Client: My target is a glyoxalase-like domain-containing protein from Amycolatopsis sp. CA-230715: MMTPNLTIDCADPVRLAEFWREALDYQAGDTPESIVDPEGCGLRLRFQQVPEPKTVKNRMHLDLTDVGGGPGVPLAERTRRVIAKAERLVAAGATVLQVLDPPGMDFYSVVLRDPEGNEFCVK

My starting antibody Fv is: VH: QVQLVQSGAEMKKPGSSVKVSCKASGGTFSNDRIDWVRQAPGQGLEWMGGIFFTIGITKYAEKFQGRLTITADRATNTAYMELSSLRFEDTAIYYCARNRYDYYKLEKEFYWGQGTLVTVSS VL: DIVMTQSPLSLPVTPGEPASISCRSNQSLPEFGGIIYLNWYLQRPGQSPQVLIYFASKRAPGVPDRFSGSGSGTDFTLKISRVEAEDVGVYYCMQDEQNIPTFGPGTKVDIK

Folding the sequences together gives this model.
Amino acid sequence: MMTPNLTIDCADPVRLAEFWREALDYQAGDTPESIVDPEGCGLRLRFQQVPEPKTVKNRMHLDLTDVGGGPGVPLAERTRRVIAKAERLVAAGATVLQVLDPPGMDFYSVVLRDPEGNEFCVK
Amino acid sequence: QVQLVQSGAEMKKPGSSVKVSCKASGGTFSNDRIDWVRQAPGQGLEWMGGIFFTIGITKYAEKFQGRLTITADRATNTAYMELSSLRFEDTAIYYCARNRYDYYKLEKEFYWGQGTLVTVSS
Amino acid sequence: DIVMTQSPLSLPVTPGEPASISCRSNQSLPEFGGIIYLNWYLQRPGQSPQVLIYFASKRAPGVPDRFSGSGSGTDFTLKISRVEAEDVGVYYCMQDEQNIPTFGPGTKVDIK
């Protein structure tokens, strides 16, 4: 069976691995530059040092989609959960970019960037 | 057209507190960051702190930690700042500013309130 | 904290001439995906500030094309290709890294 890993190129692999370990509720992998899902369901992440900077918005990004608990959870409670997660991530070094809370729509989402500027969403 | 309307001028004594309001007219703050910026007489602009209106995350300039509280009231579409332990050097015009970022379009919108003069004197 | 400085602090101008204002940070401003969180504001006498430029080089809606911004790292420039009488006021740069902005001290532009 093919089990893909995700590699994220970055300037500081250990720092970024620590951030994403917190963000995903993952555990440390075999090295300080890797993290794994303790449940065994999610992709393994590996962080690799590269010399070049990020020059454009990421064309691939992670969505942390189960934070709110899905459509069976009332929107007010989903919103509370998304806000709480965003607060944790900001404390861990993320930056809020945009809040998506359109009137009359059944979702609440926060766009953030990690400590190295990689964009991702919490919803 | 969205306008930011701030509460009126205040005369305060040293050691007291002031609370300034900022209300959106013609729209809502929903996706906005609201910043508070002051300007002492003859001086430049100084950022004090900000809040993401619906999410409630706040940031404060180190200089104002412990004296400044920024809040948002979603029901009234109003942001507030409260500055305590006022000193003579806190005499300034206090502005609120609305910052809205559209990450997908890479666009920002900016609006400034009219300013609120706070005078601290004995 | 990121400290912003500006040069010159006072800039007397003649209408029709170009003008250039420098803004410098004490730390390199990060560029996340080609975006630098650096703004330029104009405060005309007796008015609230208004944004001219954001993302270091993008003109805000309604801002005339005689205004342009450039720069990266620690050095940023606002240029006015032909100064007009309405351009009088104080120009501020501001960085907005991690939602913690800091302003430069301002550059007062006056007619000679």
């Amino acid at each position: 069976m093919m089990t893909p890993n995700l590699t994220i190129d970055c300037a500081d692999p250990v720092r970024l691995a620590e951030f994403w370990r917190e963000a995903l509720d993952y555990q440390a992998g075999d090295t300080p530059e890797s993290i794994v899902d303790p449940e065994g369901c999610g992709l393994r992440l590996r962080f690799q040092q590269v010399p070049e900077p990020k020059t454009v918005k990421n064309r691939m990004h992670l969505d942390l989609t189960d934070v709110g608990g899905g459509p069976g959870v009332p929107l007010a409670e989903r919103t509370r959960r998304v806000i709480a997660k965003a607060e944790r991530l900001v404390a861990a070094g993320a930056t809020v970019l945009q809040v998506l809370d359109p009137p009359g729509m059944d979702f609440y989402s926060v766009v953030l960037r990690d400590p190295e500027g990689n964009e991702f969403c919490v919803k | 057209q969205v306008q930011l309307v701030q509460s009126g001028a205040e005369m305060k004594k040293p050691g007291s507190s002031v609370k300034v309001s900022c209300k959106a007219s013609g729209g809502t703050f929903s996706n906005d960051r609201i910043d508070w910026v002051r300007q002492a007489p003859g001086q430049g602009l100084e950022w004090m702190g900000g809040i993401f209106f619906t999410i409630g995350i706040t940031k404060y300039a180190e200089k104002f930690q412990g004296r400044l509280t920024i809040t948002a009231d979603r029901a009234t579409n109003t942001a507030y700042m409260e500055l305590s332990s006022l000193r003579f050097e806190d005499t300034a015009i206090y502005y609120c500013a609305r910052n809205r970022y559209d990450y997908y379009k890479l666009e920002k919108e900016f609006y400034w309130g009219q300013g609120t003069l706070v005078t601290v004197s004995s | 904290d990121i400290v912003m400085t500006q040069s010159p602090l006072s800039l007397p101008v003649t209408p029709g001439e170009p003008a250039s204002i420098s803004c410098r940070s004490n730390q390199s401003l990060p560029e996340f995906g080609g975006i630098i969180y650096l703004n330029w504001y104009l405060q005309r006498p007796g008015q609230s500030p208004q944004v001219l430029i954001y993302f270091a080089s993008k003109r805000a809606p309604g801002v005339p094309d005689r205004f342009s911004g450039s720069g990266s790292g620690t050095d940023f420039t606002l240029k006015i290709s032909r100064v007009e009488a309405e351009d009088v006021g104080v120009y501020y740069c501001m960085q907005d890294e991690q939602n913690i902005p800091t302003f430069g001290p301002g550059t007062k532009v006056d007619i000679k």

How does it sit?

Consultant: Binder residues are labelled heavy or light, all others are the target's, and numbering is sequential along each chain. In CDR-H2, heavy Phe52 rests on Val96, heavy Thr54 hydrogen-bonds to Tyr108, and heavy Ile55 nestles against Ile83, Val99 and Val110. CDR-H3 lies across Lys57, Leu97 and Gln98, while the light chain gathers around Arg113. All structures and outcomes here are computational predictions, not measurements.

Client: Describe the change in predicted affinity from heavy Ile55→His.

Consultant: Predicted affinity falls sharply. Polar histidine probably suits the hydrophobic patch poorly, though no reliable pose emerges to show its contacts. The start remains the working design.

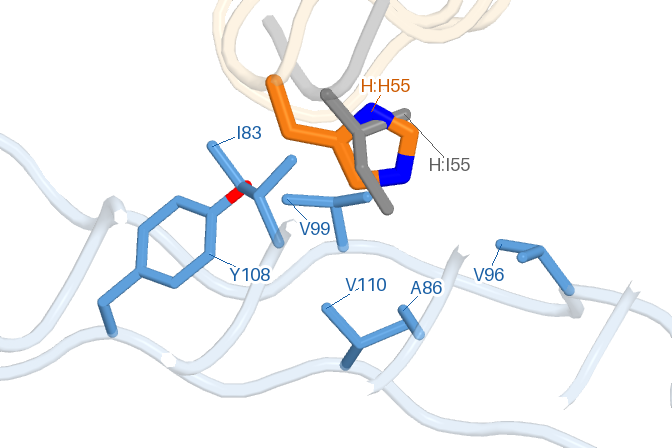
Heavy Ile55→His, with the old side chain gray, the new one orange, and target residues including Ile83, Val99 and Val110 blue. Dashes in these pictures mark polar contacts in a single prediction; a bond that most other predictions lack is treated as absent in the text.

Client: How do heavy Ile55→Val, heavy Asp102→Gly and light Phe32→Asn together change affinity?

Consultant: They are predicted to lower it greatly and are discarded. Previously, heavy Ile55 occupied its patch, heavy Asp102 grazed Gln98, and light Phe32 covered Arg113, Glu116 and Gly117. Reduced packing or a looser CDR-H3 could be responsible, but the new pose is uncertain and no substitution is isolated.

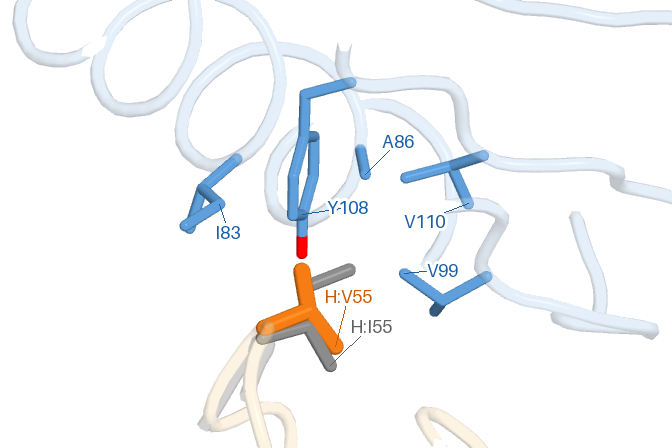
Heavy Ile55→Val with target Ile83, Val99 and Val110.

Client: Does light Tyr37→Phe reduce affinity?

Consultant: No, predicted affinity stays about the same, and tyrosine remains. Without its hydroxyl, this CDR-L1 ring trades a hydrogen bond to Arg113 for packing against it, which may compensate. Heavy Thr54 and heavy Tyr101 also lose hydrogen bonds.

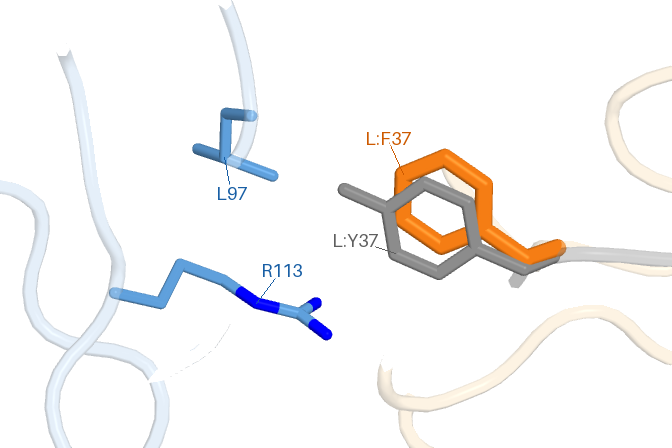
Light Tyr37→Phe with target Leu97 and Arg113.

Client: What happens with heavy Tyr101→His?

Consultant: Predicted affinity holds steady, so the working design stands. In CDR-H3, tyrosine leans on Leu97 and hydrogen-bonds through its backbone to Gln98, whereas histidine only brushes both. The contacts don't explain this tolerance.

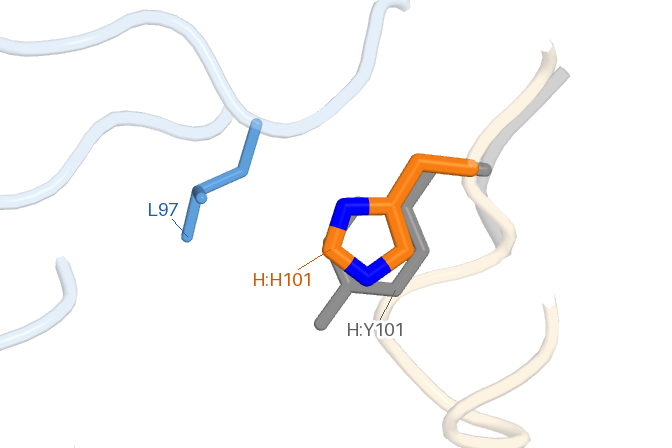
Heavy Tyr101→His with target Leu97.

Client: How do heavy Thr54→Ser and light Phe32→Leu change affinity?

Consultant: They are predicted to raise it, and both enter the working design. Serine preserves the hydrogen bond to Tyr108. Leucine, in CDR-L1, gives up the ring's packing and merely skims Arg113, while light Gly34 loses its backbone bond to Thr55. These contacts don't account for the gain, and neither substitution can take sole credit.

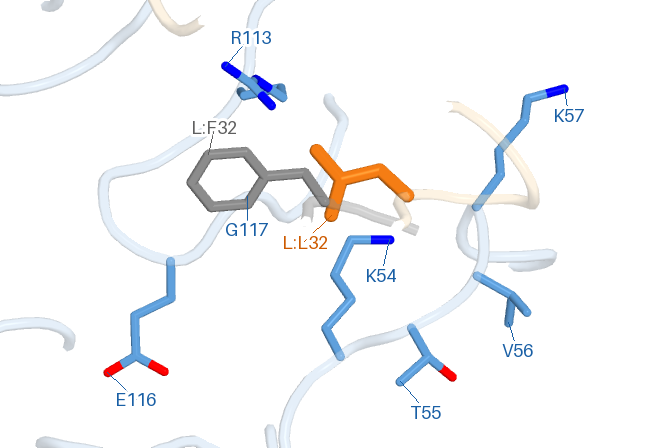
Light Phe32→Leu with target Thr55, Arg113, Glu116 and Gly117.

Client: Does heavy Ile55→Leu reduce affinity?

Consultant: No, it raises predicted affinity and is kept. Leucine retains Ile83, Val99 and Val110 and also reaches Val96 and Tyr108. Branching farther from the backbone, it probably fills the patch better while staying nonpolar, unlike histidine. Heavy Ser54 also settles against Tyr108, and heavy Tyr103 gains hydrogen bonds to Lys57 and Glu119.

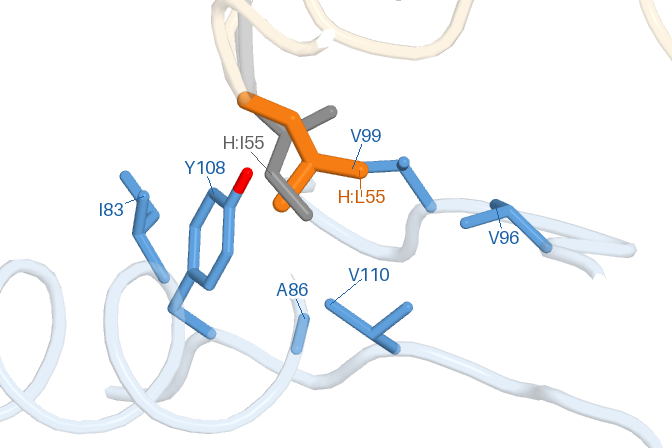
Heavy Ile55→Leu with target Ile83, Val96, Val99, Tyr108 and Val110.

Client: Describe the effect of heavy Tyr104→Gln.

Consultant: Predicted affinity hardly moves, and tyrosine stays. This CDR-H3 ring rests on Val111, while glutamine only grazes Lys57 and Gln98. Heavy Tyr103 loses its Leu97 packing and Glu119 hydrogen bond, and light Glu97 its salt bridge to Arg113, suggesting these contacts are dispensable here.

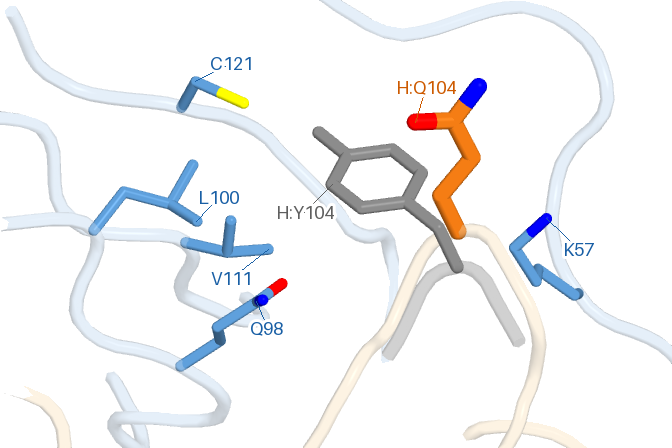
Heavy Tyr104→Gln with target Lys57, Gln98 and Val111.

Client: How does heavy Ser54→Gly change affinity?

Consultant: It is expected to lower it, so serine stays. Glycine has no side chain to bond with or press against Tyr108, and may loosen the loop. Heavy Ser30 also lets go of Asp101, and heavy Tyr103 loses its backbone bond to Lys57, although heavy Ile57 picks up Ala86.

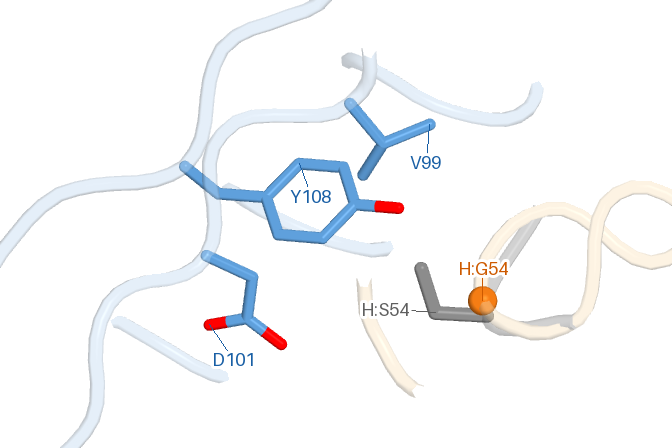
Heavy Ser54→Gly with target Val99, Asp101 and Tyr108.

Client: Does the trial combining heavy Tyr103→Trp, light Gly33→Asp and light Gln98→Leu reduce affinity?

Consultant: No, it raises predicted affinity, and all three carry forward. Tryptophan keeps the backbone bonds to Lys57 and Gln98. It loses the hydrogen bond to Glu119, but its broader ring adds packing with His61 and Gln98.

Where glycine made only glancing contact, light Asp33 pairs backbones with Lys57 and forms a salt bridge to Arg113, as light Glu97 loses its own. It also sits near Glu119, a possible repulsion. Light Leu98 in CDR-L3 stays peripheral, like the glutamine before it. The trial cannot separate their contributions.

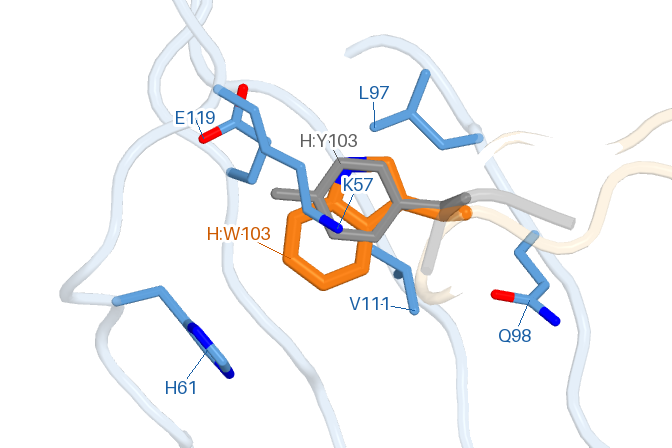
Heavy Tyr103→Trp with target Lys57, His61, Gln98 and Glu119.

Client: Describe the change from heavy Tyr104→Phe.

Consultant: Predicted affinity holds steady, and the substitution is set aside. Tyrosine touches its neighbours only lightly in this model, while phenylalanine sits against Gln98 and Val111. As with glutamine, the position seems permissive.

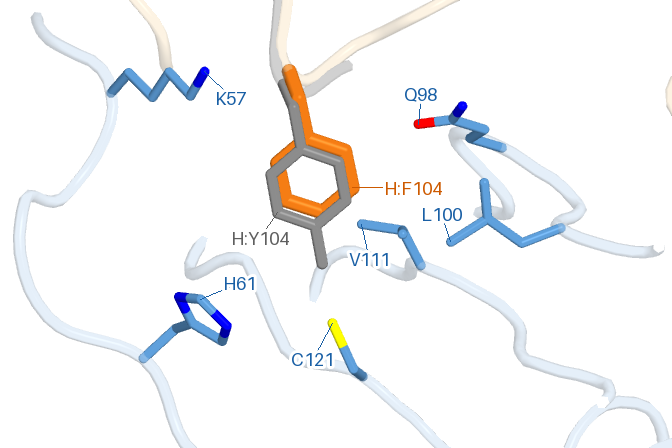
Heavy Tyr104→Phe with target Gln98, Leu100 and Val111.

Client: How does heavy Ser54→Leu change affinity?

Consultant: It is predicted to lower it greatly and is dropped. Leucine meets Val99 and Asp101 but forfeits the Tyr108 hydrogen bond. Heavy Ser30 and heavy Asn31 lose contacts with Asp101, the latter bonding to Val99 instead. A bulky, greasy group probably disrupts this polar corner more than glycine's gap does.

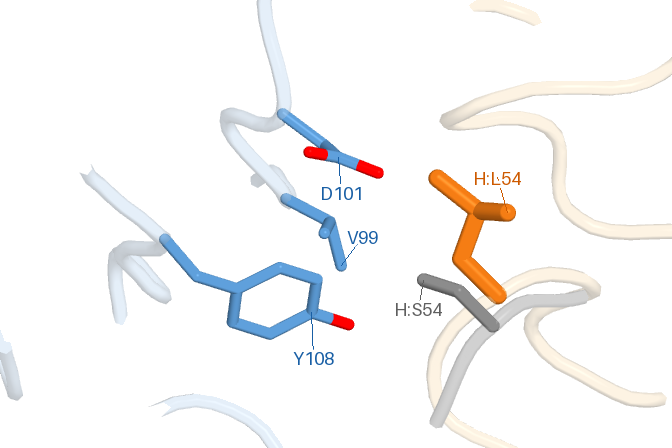
Heavy Ser54→Leu with target Val99, Asp101 and Tyr108.

Client: Does heavy Asn31→Gly reduce affinity?

Consultant: No, it leaves predicted affinity roughly as is, and isn't adopted. This CDR-H1 position loses its packing against Asp101 and its hydrogen bond to that backbone. New bonds from heavy Ser54 to Asp101 and from the heavy Leu55 backbone to Tyr108 may compensate.

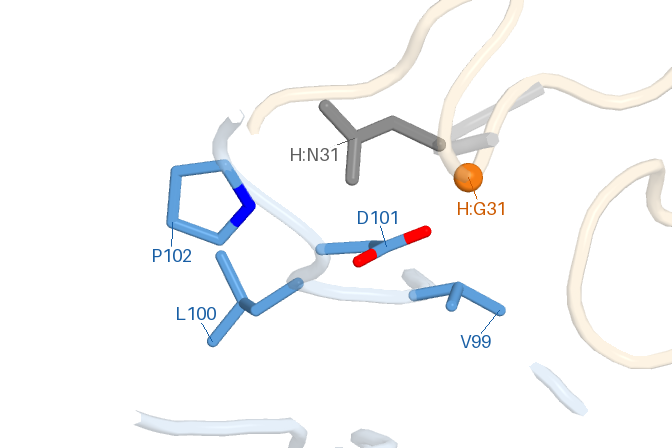
Heavy Asn31→Gly with target Val99 and Asp101.

Client: Describe the effect of heavy Asn31→Gln.

Consultant: Predicted affinity rises, and glutamine joins the working design. It preserves both interactions with Asp101 and also reaches Leu100, plausibly thanks to its extra methylene. Heavy Ser30 gains a hydrogen bond to Asp101 too.

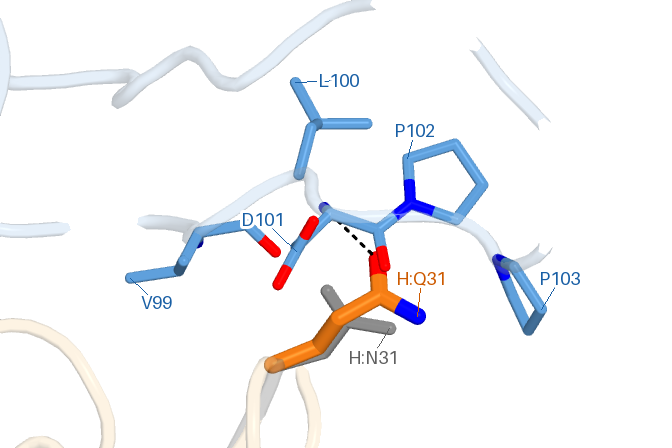
Heavy Asn31→Gln with target Leu100 and Asp101.

Client: How does heavy Phe52→Ile change affinity?

Consultant: It is expected to lower it, so phenylalanine stays. Both contact Val96, but with isoleucine, heavy Gln31 slips off Leu100. The flat ring may support the neighbouring loop better than a branched chain does.

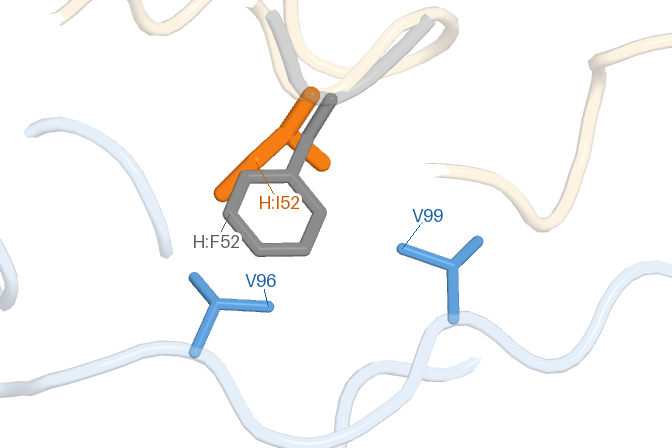
Heavy Phe52→Ile with target Val96 and Val99.

Client: Do heavy Tyr104→Phe and light Leu32→Lys together reduce affinity?

Consultant: No, predicted affinity is about unchanged, and neither is kept. Phenylalanine adds Leu100 to the existing Val111 contact. Lysine, like leucine, bonds to Lys54 and Val56 through its backbone, which may explain why that swap is tolerated.

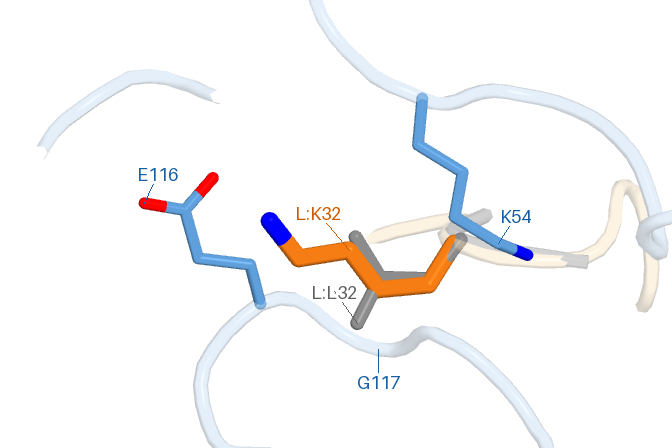
Light Leu32→Lys with target Lys54, Glu116 and Gly117.

Client: Which design comes out best overall?

Consultant: The one with heavy Asn31→Gln, Thr54→Ser, Ile55→Leu and Tyr103→Trp, plus light Phe32→Leu, Gly33→Asp and Gln98→Leu. Its predicted binding is far better than the start's, and its interface is confidently modelled. Its sequence is: VH: QVQLVQSGAEMKKPGSSVKVSCKASGGTFSQDRIDWVRQAPGQGLEWMGGIFFSLGITKYAEKFQGRLTITADRATNTAYMELSSLRFEDTAIYYCARNRYDWYKLEKEFYWGQGTLVTVSS VL: DIVMTQSPLSLPVTPGEPASISCRSNQSLPELDGIIYLNWYLQRPGQSPQVLIYFASKRAPGVPDRFSGSGSGTDFTLKISRVEAEDVGVYYCMQDELNIPTFGPGTKVDIK

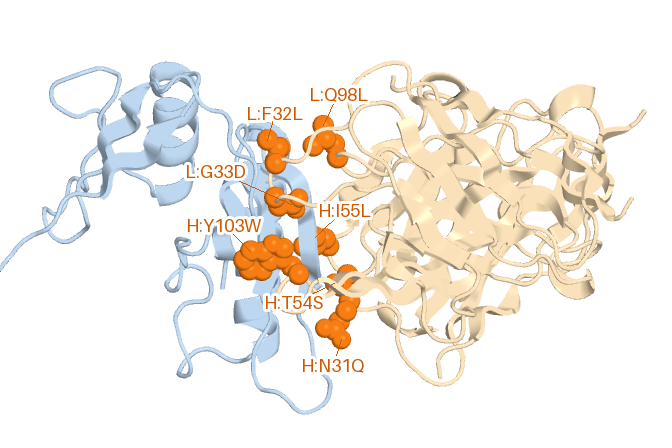
The whole final complex, with the target pale blue, the binder pale orange, and side chains that differ from the start as orange spheres.

Client: What does this target want from a binder?

Consultant: The predictions favor a closely fitted CDR-H2: an aromatic ring at heavy 52 over Val96, a small hydroxyl side chain at heavy 54 for Tyr108, and leucine at heavy 55 in the hydrophobic patch. At heavy 31, they favor a long amide reaching Leu100 and Asp101.

Tryptophan at heavy 103 against Lys57 and His61, and aspartate at light 33 beside Arg113, look useful, though they are supported only as part of a combination. Heavy 101, heavy 104 and light 37 tolerate the substitutions tried without benefiting. The predictions argue against histidine at heavy 55, either glycine or hydrophobic bulk at heavy 54, and trading the ring at heavy 52 for isoleucine.